# Mutating a minibinder against a Cellulomonas iron chaperone

The target is an iron chaperone from Cellulomonas.

Target sequence: MTDDVEAYFASAPEPHRTTLLAMRATLAELLPEAVETISYGLPTFTVGGKGVAGIGFAARHCQYLPMSGAVTTTLADQLTGYSTSKGAVRVPVDAPLPRELLAALVEARLTEIAAKRG

Starting binder sequence: SRKRRFKRAFARQAARLKRQAGADVFSDSALSDALDKIDSIPDDDENLFEELEDFADGLSDDDFAALFVILLAVRDEL

The two are predicted to dock like this:
């Protein structure tokens, strides 16, 4: 058990904490072999030493990091309605990303990892 | 000015991340380059976040991810 990951979630204020824990539970189901670590200051699900998904909070939002500069462009149609950049999805503090969207984000990153040399 | 406020917030949030997660999380060279990039942007540029996102294309994977953590925190600060 990684105490620094648990401490991160415990430090989140409400409603952020409830939202993050919902996404954490879904990501754990989608990535049952992933290891959770603190990377870049936030919990990250890693598979085979590669970051697949990160989640975190700031004062006015939560965030999902796809660990990729390409995933949000690839999934632009499914991300309609969210504020996105090349490397992040802004998540409302009280509205976790739905399971189907998390699955798509994770699958796109896993496909990218399998295709890349590095 | 808007650029000066952005630069101060960026530096503050980068320093905060490095204190919380480790001094090497966002490399010193990436930080220096990002601050230089901000200085190079015209004072009247309306797209400071977008300029930094384009700058990110040249970063290592780890610095890329850290940059976006910083930028999201800057959006919340401003």
């Amino acid at each position: 058990m990684t105490d620094d990951v648990e401490a991160y979630f415990a430090s989140a204020p409400e409603p952020h904490r409830t939202t993050l824990l919902a996404m954490r539970a879904t990501l754990a189901e989608l990535l049952p072999e992933a290891v959770e670590t603190i990377s870049y200051g936030l919990p990250t699900f890693t598979v085979g030493g590669k970051g697949v998904a990160g989640i975190g909070f700031a004062a006015r939002h939560c965030q999902y990091l796809p660990m990729s500069g390409a995933v949000t462009t690839t999934l632009a149609d499914q991300l309609t309605g969210y504020s996105t950049s090349k490397g992040a999805v802004r998540v409302p503090v009280d509205a976790p990303l739905p399971r189907e969207l998390l699955a798509a984000l994770v699958e796109a990153r896993l496909t990218e990892i399998a295709a890349k040399r590095g | 000015s808007r650029k000066r406020r952005f630069k101060r917030a960026f530096a503050r949030q980068a320093a905060r991340l490095k204190r919380q997660a480790g001094a090497d999380v966002f490399s010193d060279s990436a930080l220096s380059d990002a601050l230089d990039k901000i200085d190079s942007i015209p004072d009247d540029d309306e797209n400071l976040f977008e300029e930094l996102e384009d700058f990110a294309d040249g970063l290592s994977d780890d610095d890329f991810a850290a940059l976006f953590v910083i930028l999201l925190a800057v959006r919340d600060e401003l």

Every structure and every effect on binding described here is computed, not measured.

## E53D + D57Q

Introduced into the starting binder, E53D + D57Q produces no net change in predicted binding. Both mutations lie on helix 3, where one shortens an acidic side chain and the other replaces an acid with a neutral amide. Neither version has a dependable placement on the target, so there are no contacts to compare. The starting design remains the incumbent.

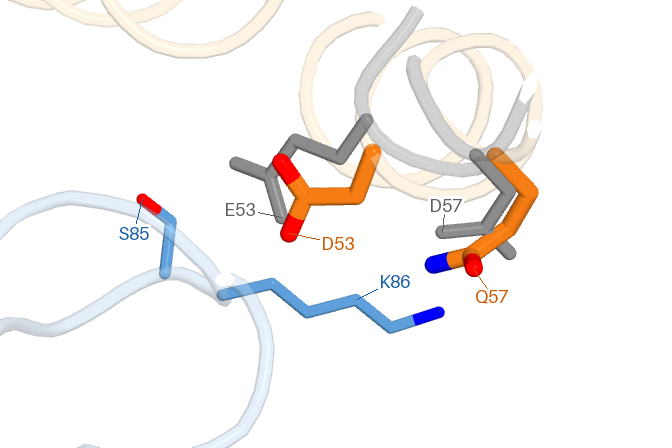
E53D + D57Q with target Ser85 and Lys86, showing old side chains in gray, new ones in orange and target residues in blue. Dashes in these pictures mark polar contacts in a single prediction; some don't hold up in repeat predictions, and the text doesn't count them.

## E51L + D54E

According to the prediction, E51L + D54E probably does not alter affinity. Helix 3 trades an acid for a hydrophobic leucine at position 51, while position 54 keeps its charge on a longer arm. The binding mode is still unresolved, and neither mutation is kept.

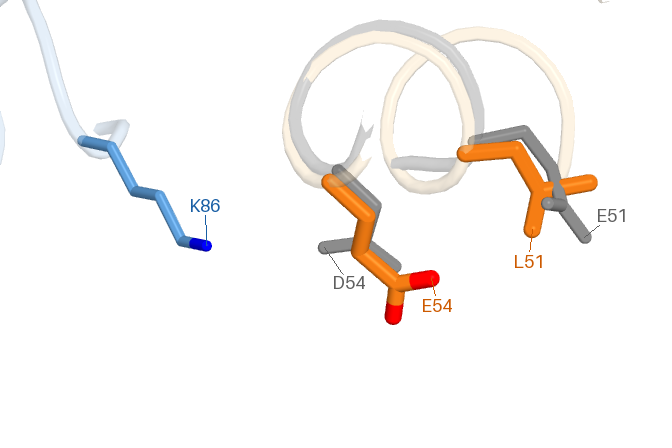
E51L + D54E, shown with target Lys86.

## D54W + F68Q

D54W + F68Q likely makes a looser binder than the incumbent, as modelled. A bulky indole replaces an acid on helix 3, and a polar amide replaces an aromatic ring on helix 4. Either could be costly, but without a trustworthy complex we cannot say which.

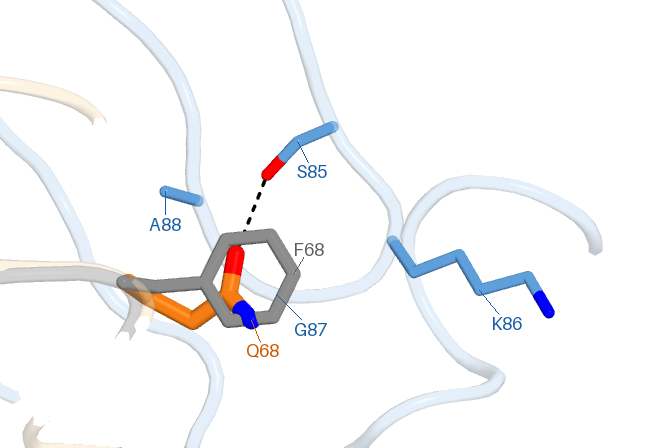
F68Q with target residues Ser85 through Ala88.

## A21L + F64Y

With A21L + F64Y, predicted binding worsens. Loop position 21 gains hydrophobic bulk, and the ring at position 64 on helix 4 gains a hydroxyl. The binder's placement is uncertain before and after, so contacts offer no explanation, and the pair is dropped.

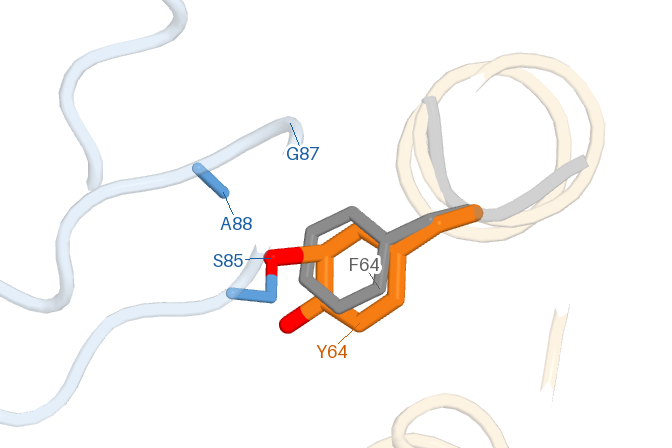
F64Y with target Ser85, Gly87 and Ala88, the old binder superposed on the new pose.

## E53Q + D57F

Made in the incumbent, E53Q + D57F produces a computed loss in binding. Helix 3 gives up two negative charges, one to an amide and one to a phenyl ring. The earlier, tolerated pair at these positions kept an acid at 53, which hints that this charge matters, though the new phenylalanine could equally be responsible.

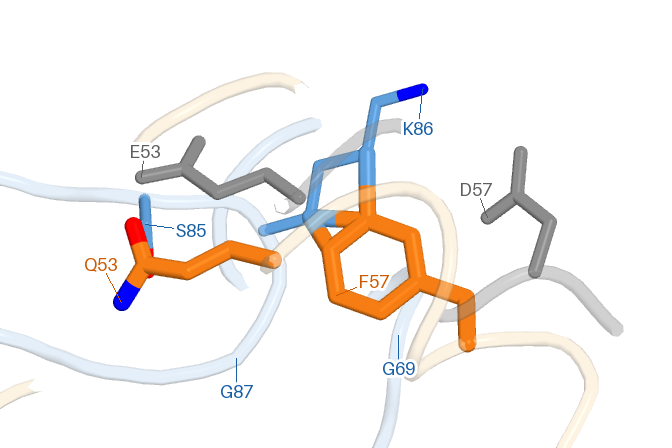
E53Q + D57F with target Gly69, Ser85, Lys86 and Gly87.

## E53W + D76H

By the calculation, E53W + D76H probably lowers affinity. Aromatic side chains replace an acid on helix 3 and another near the end of helix 4. Removing negative charge again accompanies a loss, but there is no reliable geometry to tie it to a contact.

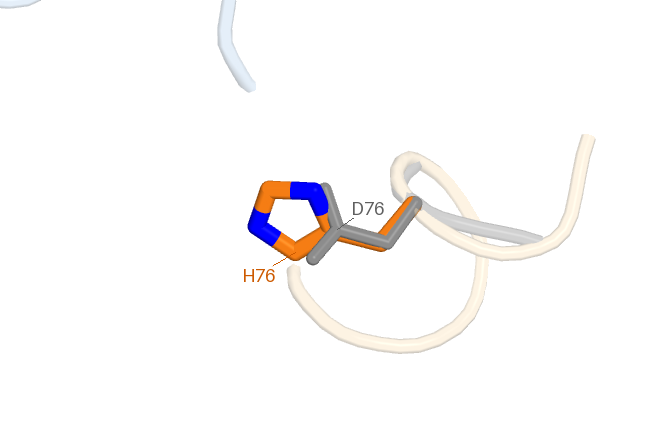
D76H, with the old binder superposed on the new pose and no target residue near enough to draw.

## E53R

E53R alone is expected to make the binder looser than the incumbent. This charge reversal on helix 3 isolates position 53, where glutamate outperforms arginine. A positively charged partner on the target would account for that, although neither complex is defined well enough to show one. The starting design still stands.

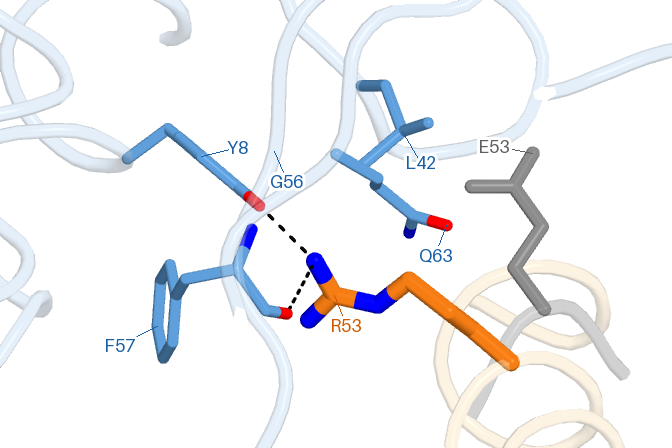
E53R with target Tyr8, Leu42, Gly56, Phe57 and Gln63, the old binder overlaid on the new pose.

## S60N + L72E

For S60N + L72E, the prediction is that binding improves. The binder now settles into a credible position, with its new Glu72 on helix 4 resting against target Gln63 and Ala88. Binder Asn60, in the loop before that helix, makes no persistent contact with the target.

A glutamate plausibly suits this partly polar strand surface, with target His61 and Arg90 nearby, better than a leucine does. That makes L72E the likelier contributor, but Asn60 could act through the shape of the loop, and the two are not separated. Both carry forward in the new incumbent.

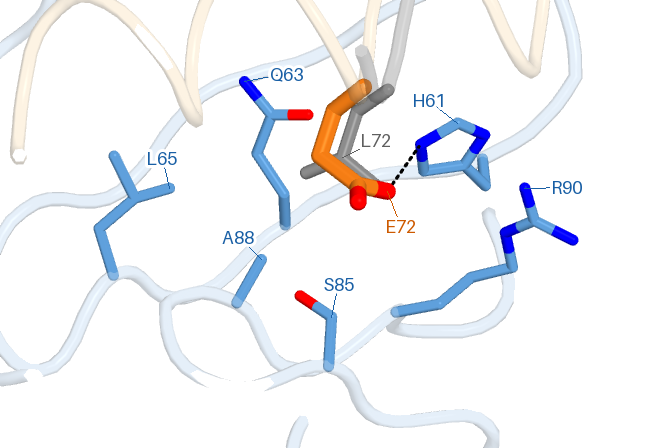
L72E among target His61, Gln63, Leu65, Ser85, Ala88 and Arg90.

## E72A + D76G

Introduced into this incumbent, E72A + D76G produces a loss in predicted binding. Both cut back acids on helix 4. Beforehand, binder Glu72 lies against target Gln63 and Ala88, while binder Asp76 nestles along target Ala58 through His61. Its side chain hydrogen-bonds to the backbone of Ala59 and Arg60, and its own backbone bonds to Arg60.

Afterwards the binder has no well-defined placement. The small replacements presumably cannot supply the side-chain interactions, and glycine may also fray the helix end. The incumbent stays.

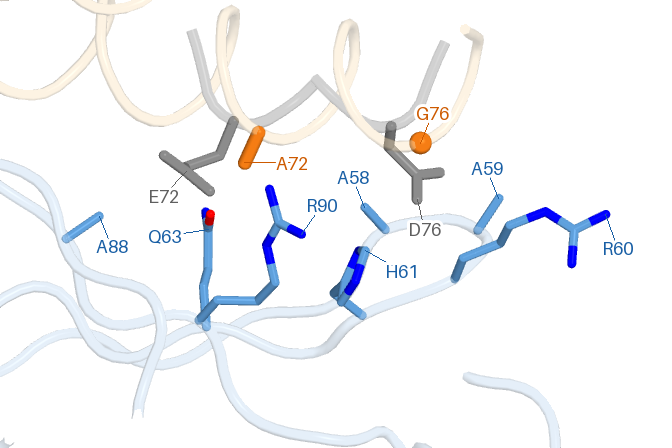
E72A + D76G with target Ala58 through His61, Gln63, Ala88 and Arg90.

## A21L + D76P

As modelled, A21L + D76P probably leaves affinity unchanged. In the binder's loop, Ala21 only grazes target Tyr40 and Gly41, whereas Leu21 sits against the tyrosine. On helix 4, Pro76 loses the aspartate's hydrogen bonds and has no lasting hold on the target.

Elsewhere, binder Asp61 gains a salt bridge to target Lys116, and binder Phe64 and Val69 pick up target Lys86 and Tyr40, respectively. These gains may offset the loss, so Asp76 appears dispensable in this setting. Neither mutation is retained.

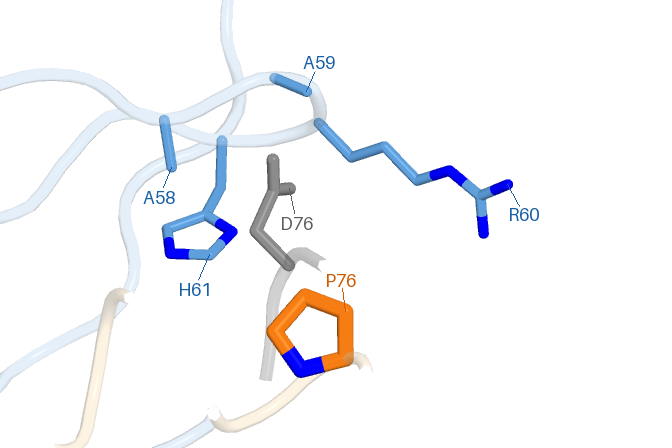
D76P with target Ala58, Ala59, Arg60 and His61.

## A21S + E53R

A21S + E53R likely makes a far looser binder than the incumbent, by the prediction. Binder Ala21 has little contact to lose, but Glu53 on helix 3 lies against target Ser85 and Lys86 and hydrogen-bonds to the Lys86 backbone. With the mutations, the complex is no longer reliably defined.

Arginine at 53 would bring a positive charge up to that lysine and remove a hydrogen-bond acceptor. This fits the earlier loss from E53R alone, although Ser21 may add to the damage.

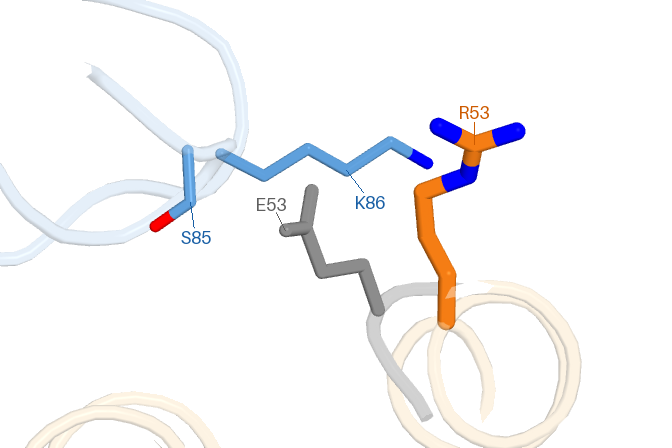
E53R with target Ser85 and Lys86.

## L17F + D62N

With L17F + D62N, computed binding worsens. In the incumbent, Leu17 on helix 1 just brushes target Tyr40 and Gly41, while Asp62 on helix 4 both touches Tyr40 and hydrogen-bonds to it. The mutant's placement is uncertain. Asparagine may be a poorer acceptor for the tyrosine, or phenylalanine may crowd that target loop; the pair cannot distinguish these, and it is dropped.

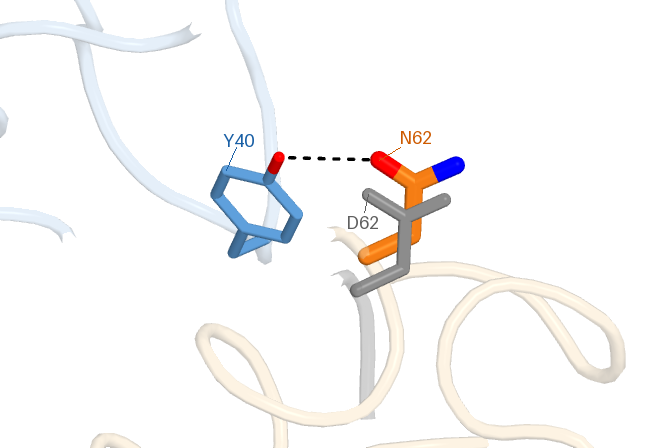
D62N with target Tyr40.

## R75Y

Placed in the incumbent, R75Y produces a gain in predicted binding. Arg75 on binder helix 4 sits close to target Arg90, setting two positive charges side by side. Tyr75 instead packs against that arginine.

The credit belongs to this single mutation. It probably relieves repulsion while offering an aromatic face, a good partner for a guanidinium group. This design becomes the incumbent.

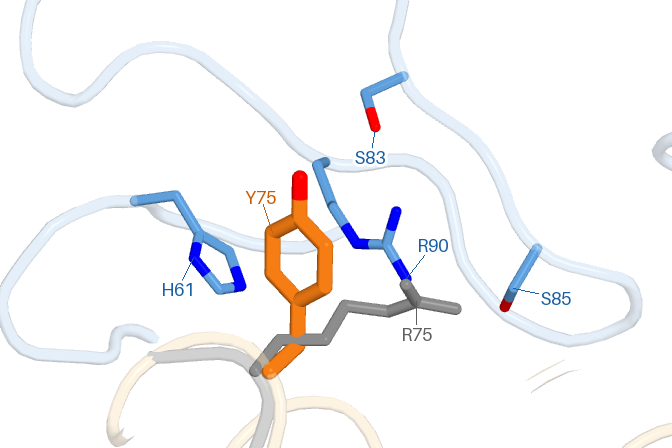
R75Y with target His61, Ser83, Ser85 and Arg90.

## F64Y + E72I

According to the calculation, F64Y + E72I probably lowers affinity a great deal. On the incumbent's helix 4, Phe64 lies over target Ser68, Gly69 and Gly87, and Glu72 now hydrogen-bonds to target His61 and forms a salt bridge with Arg90. The mutant has no convincing binding mode.

Isoleucine can make neither polar interaction, and a tyrosine hydroxyl may be hard to accommodate so close to the target backbone. Both positions have featured in earlier losing pairs, so either or both may be responsible. The incumbent is unchanged.

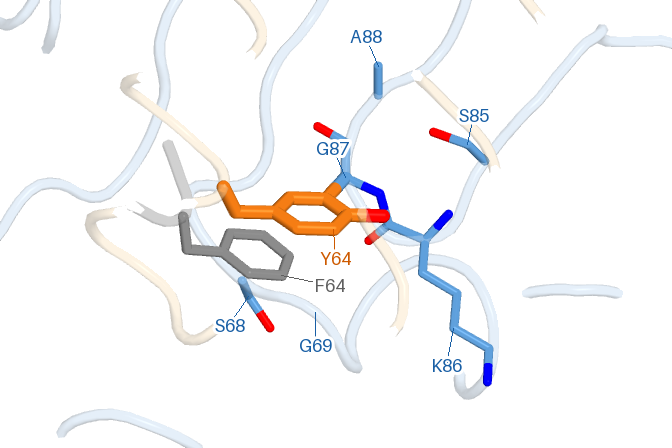
F64Y with target Ser68, Gly69 and Ser85 through Ala88.

## A21Q + F68A

A21Q + F68A is predicted to make a tighter binder than the incumbent. Where binder Ala21 hardly reaches target Tyr40 and Gly41, Gln21 lies against both and hydrogen-bonds to the Gly41 backbone. Glutamine seems to combine the reach to get there with an amide suited to exposed backbone.

On helix 4, Phe68 covers target Lys86 and Gly87, and Ala68 keeps only Gly87. Binder Glu72 gains a hydrogen bond to target Ser85, while binder Asp62 and Val69 lose their packing against target Tyr40 and Leu42, respectively. The smaller side chain may let the helix reseat, but neither mutation is tested alone. Both enter the new incumbent.

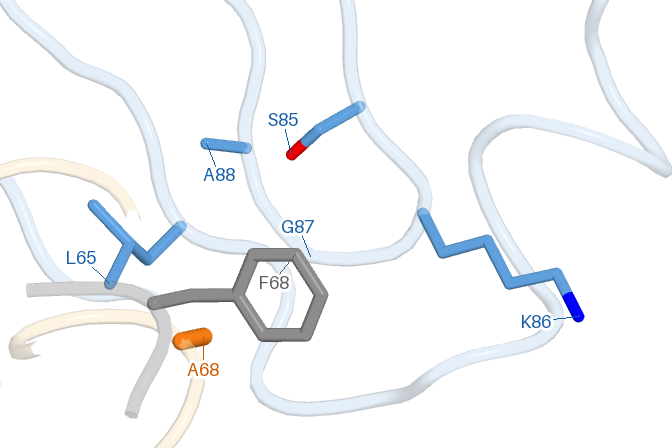
F68A with target Leu65 and Ser85 through Ala88.

## E50D + Y75R

With E50D + Y75R, modelled binding holds. Position 50 on helix 3 has no stable contact with the target as either acid. Restoring binder Arg75 brings back the like-charge approach to target Arg90, though this time it also packs against that residue, as Tyr75 does. Binder Glu72 loses its hydrogen bond to target Ser85.

Given the earlier gain from R75Y, the contacts do not fully explain this result. The retained packing may compensate, or Asp50 may contribute indirectly. The incumbent keeps Glu50 and Tyr75.

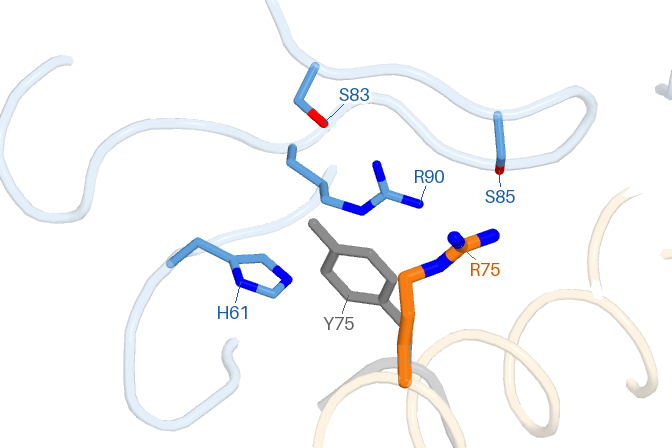
Y75R with target His61, Ser83, Ser85 and Arg90.

## A21Q + S60N + F68A + L72E + R75Y

The best design overall carries A21Q + S60N + F68A + L72E + R75Y. It is predicted to bind far better than the starting design, through a confidently modelled interface.

Final binder sequence: SRKRRFKRAFARQAARLKRQQGADVFSDSALSDALDKIDSIPDDDENLFEELEDFADGLNDDDFAALAVILEAVYDEL

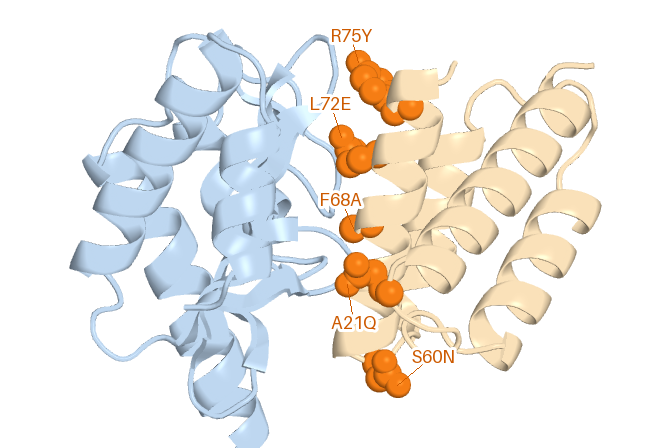
The whole final complex, with the target in pale blue, the binder in pale orange and side chains that differ from the start as orange spheres.

## What this target wants from a binder

The predictions favor acidic side chains facing the target's lysines and arginines. On binder helix 4, Glu72 forms a salt bridge with target Arg90, hydrogen-bonds to Ser85 and rests on Ala88, while binder Asp61 pairs with target Arg109 and Lys116. On helix 3, Glu53 lies against target Lys86, and binder Asp54 and Asp57 form salt bridges to the same lysine.

Around those charges, the favored binder fits closely against the target's loops. Its Phe64 covers target Met67, Ser68, Gly69 and Gly87, and a small alanine suffices at binder position 68. Target Tyr40 receives packing from binder Gln21, Val25 and Ala65 and a hydrogen bond from binder Asp62, with the long polar side chain at 21 also reaching target Gly41. Tyrosine is the preferred residue at binder position 75, opposite target Arg90, although its advantage over arginine appears to depend on context. Binder Asp76 touches target Ala58 and hydrogen-bonds to His61, but its loss can apparently be offset.

The clearest thing to avoid is arginine at binder position 53. The predictions also lean against nonpolar residues at 72, tyrosine at 64 and neutralizing Asp62, with the caution that each of those lessons rests on paired mutations.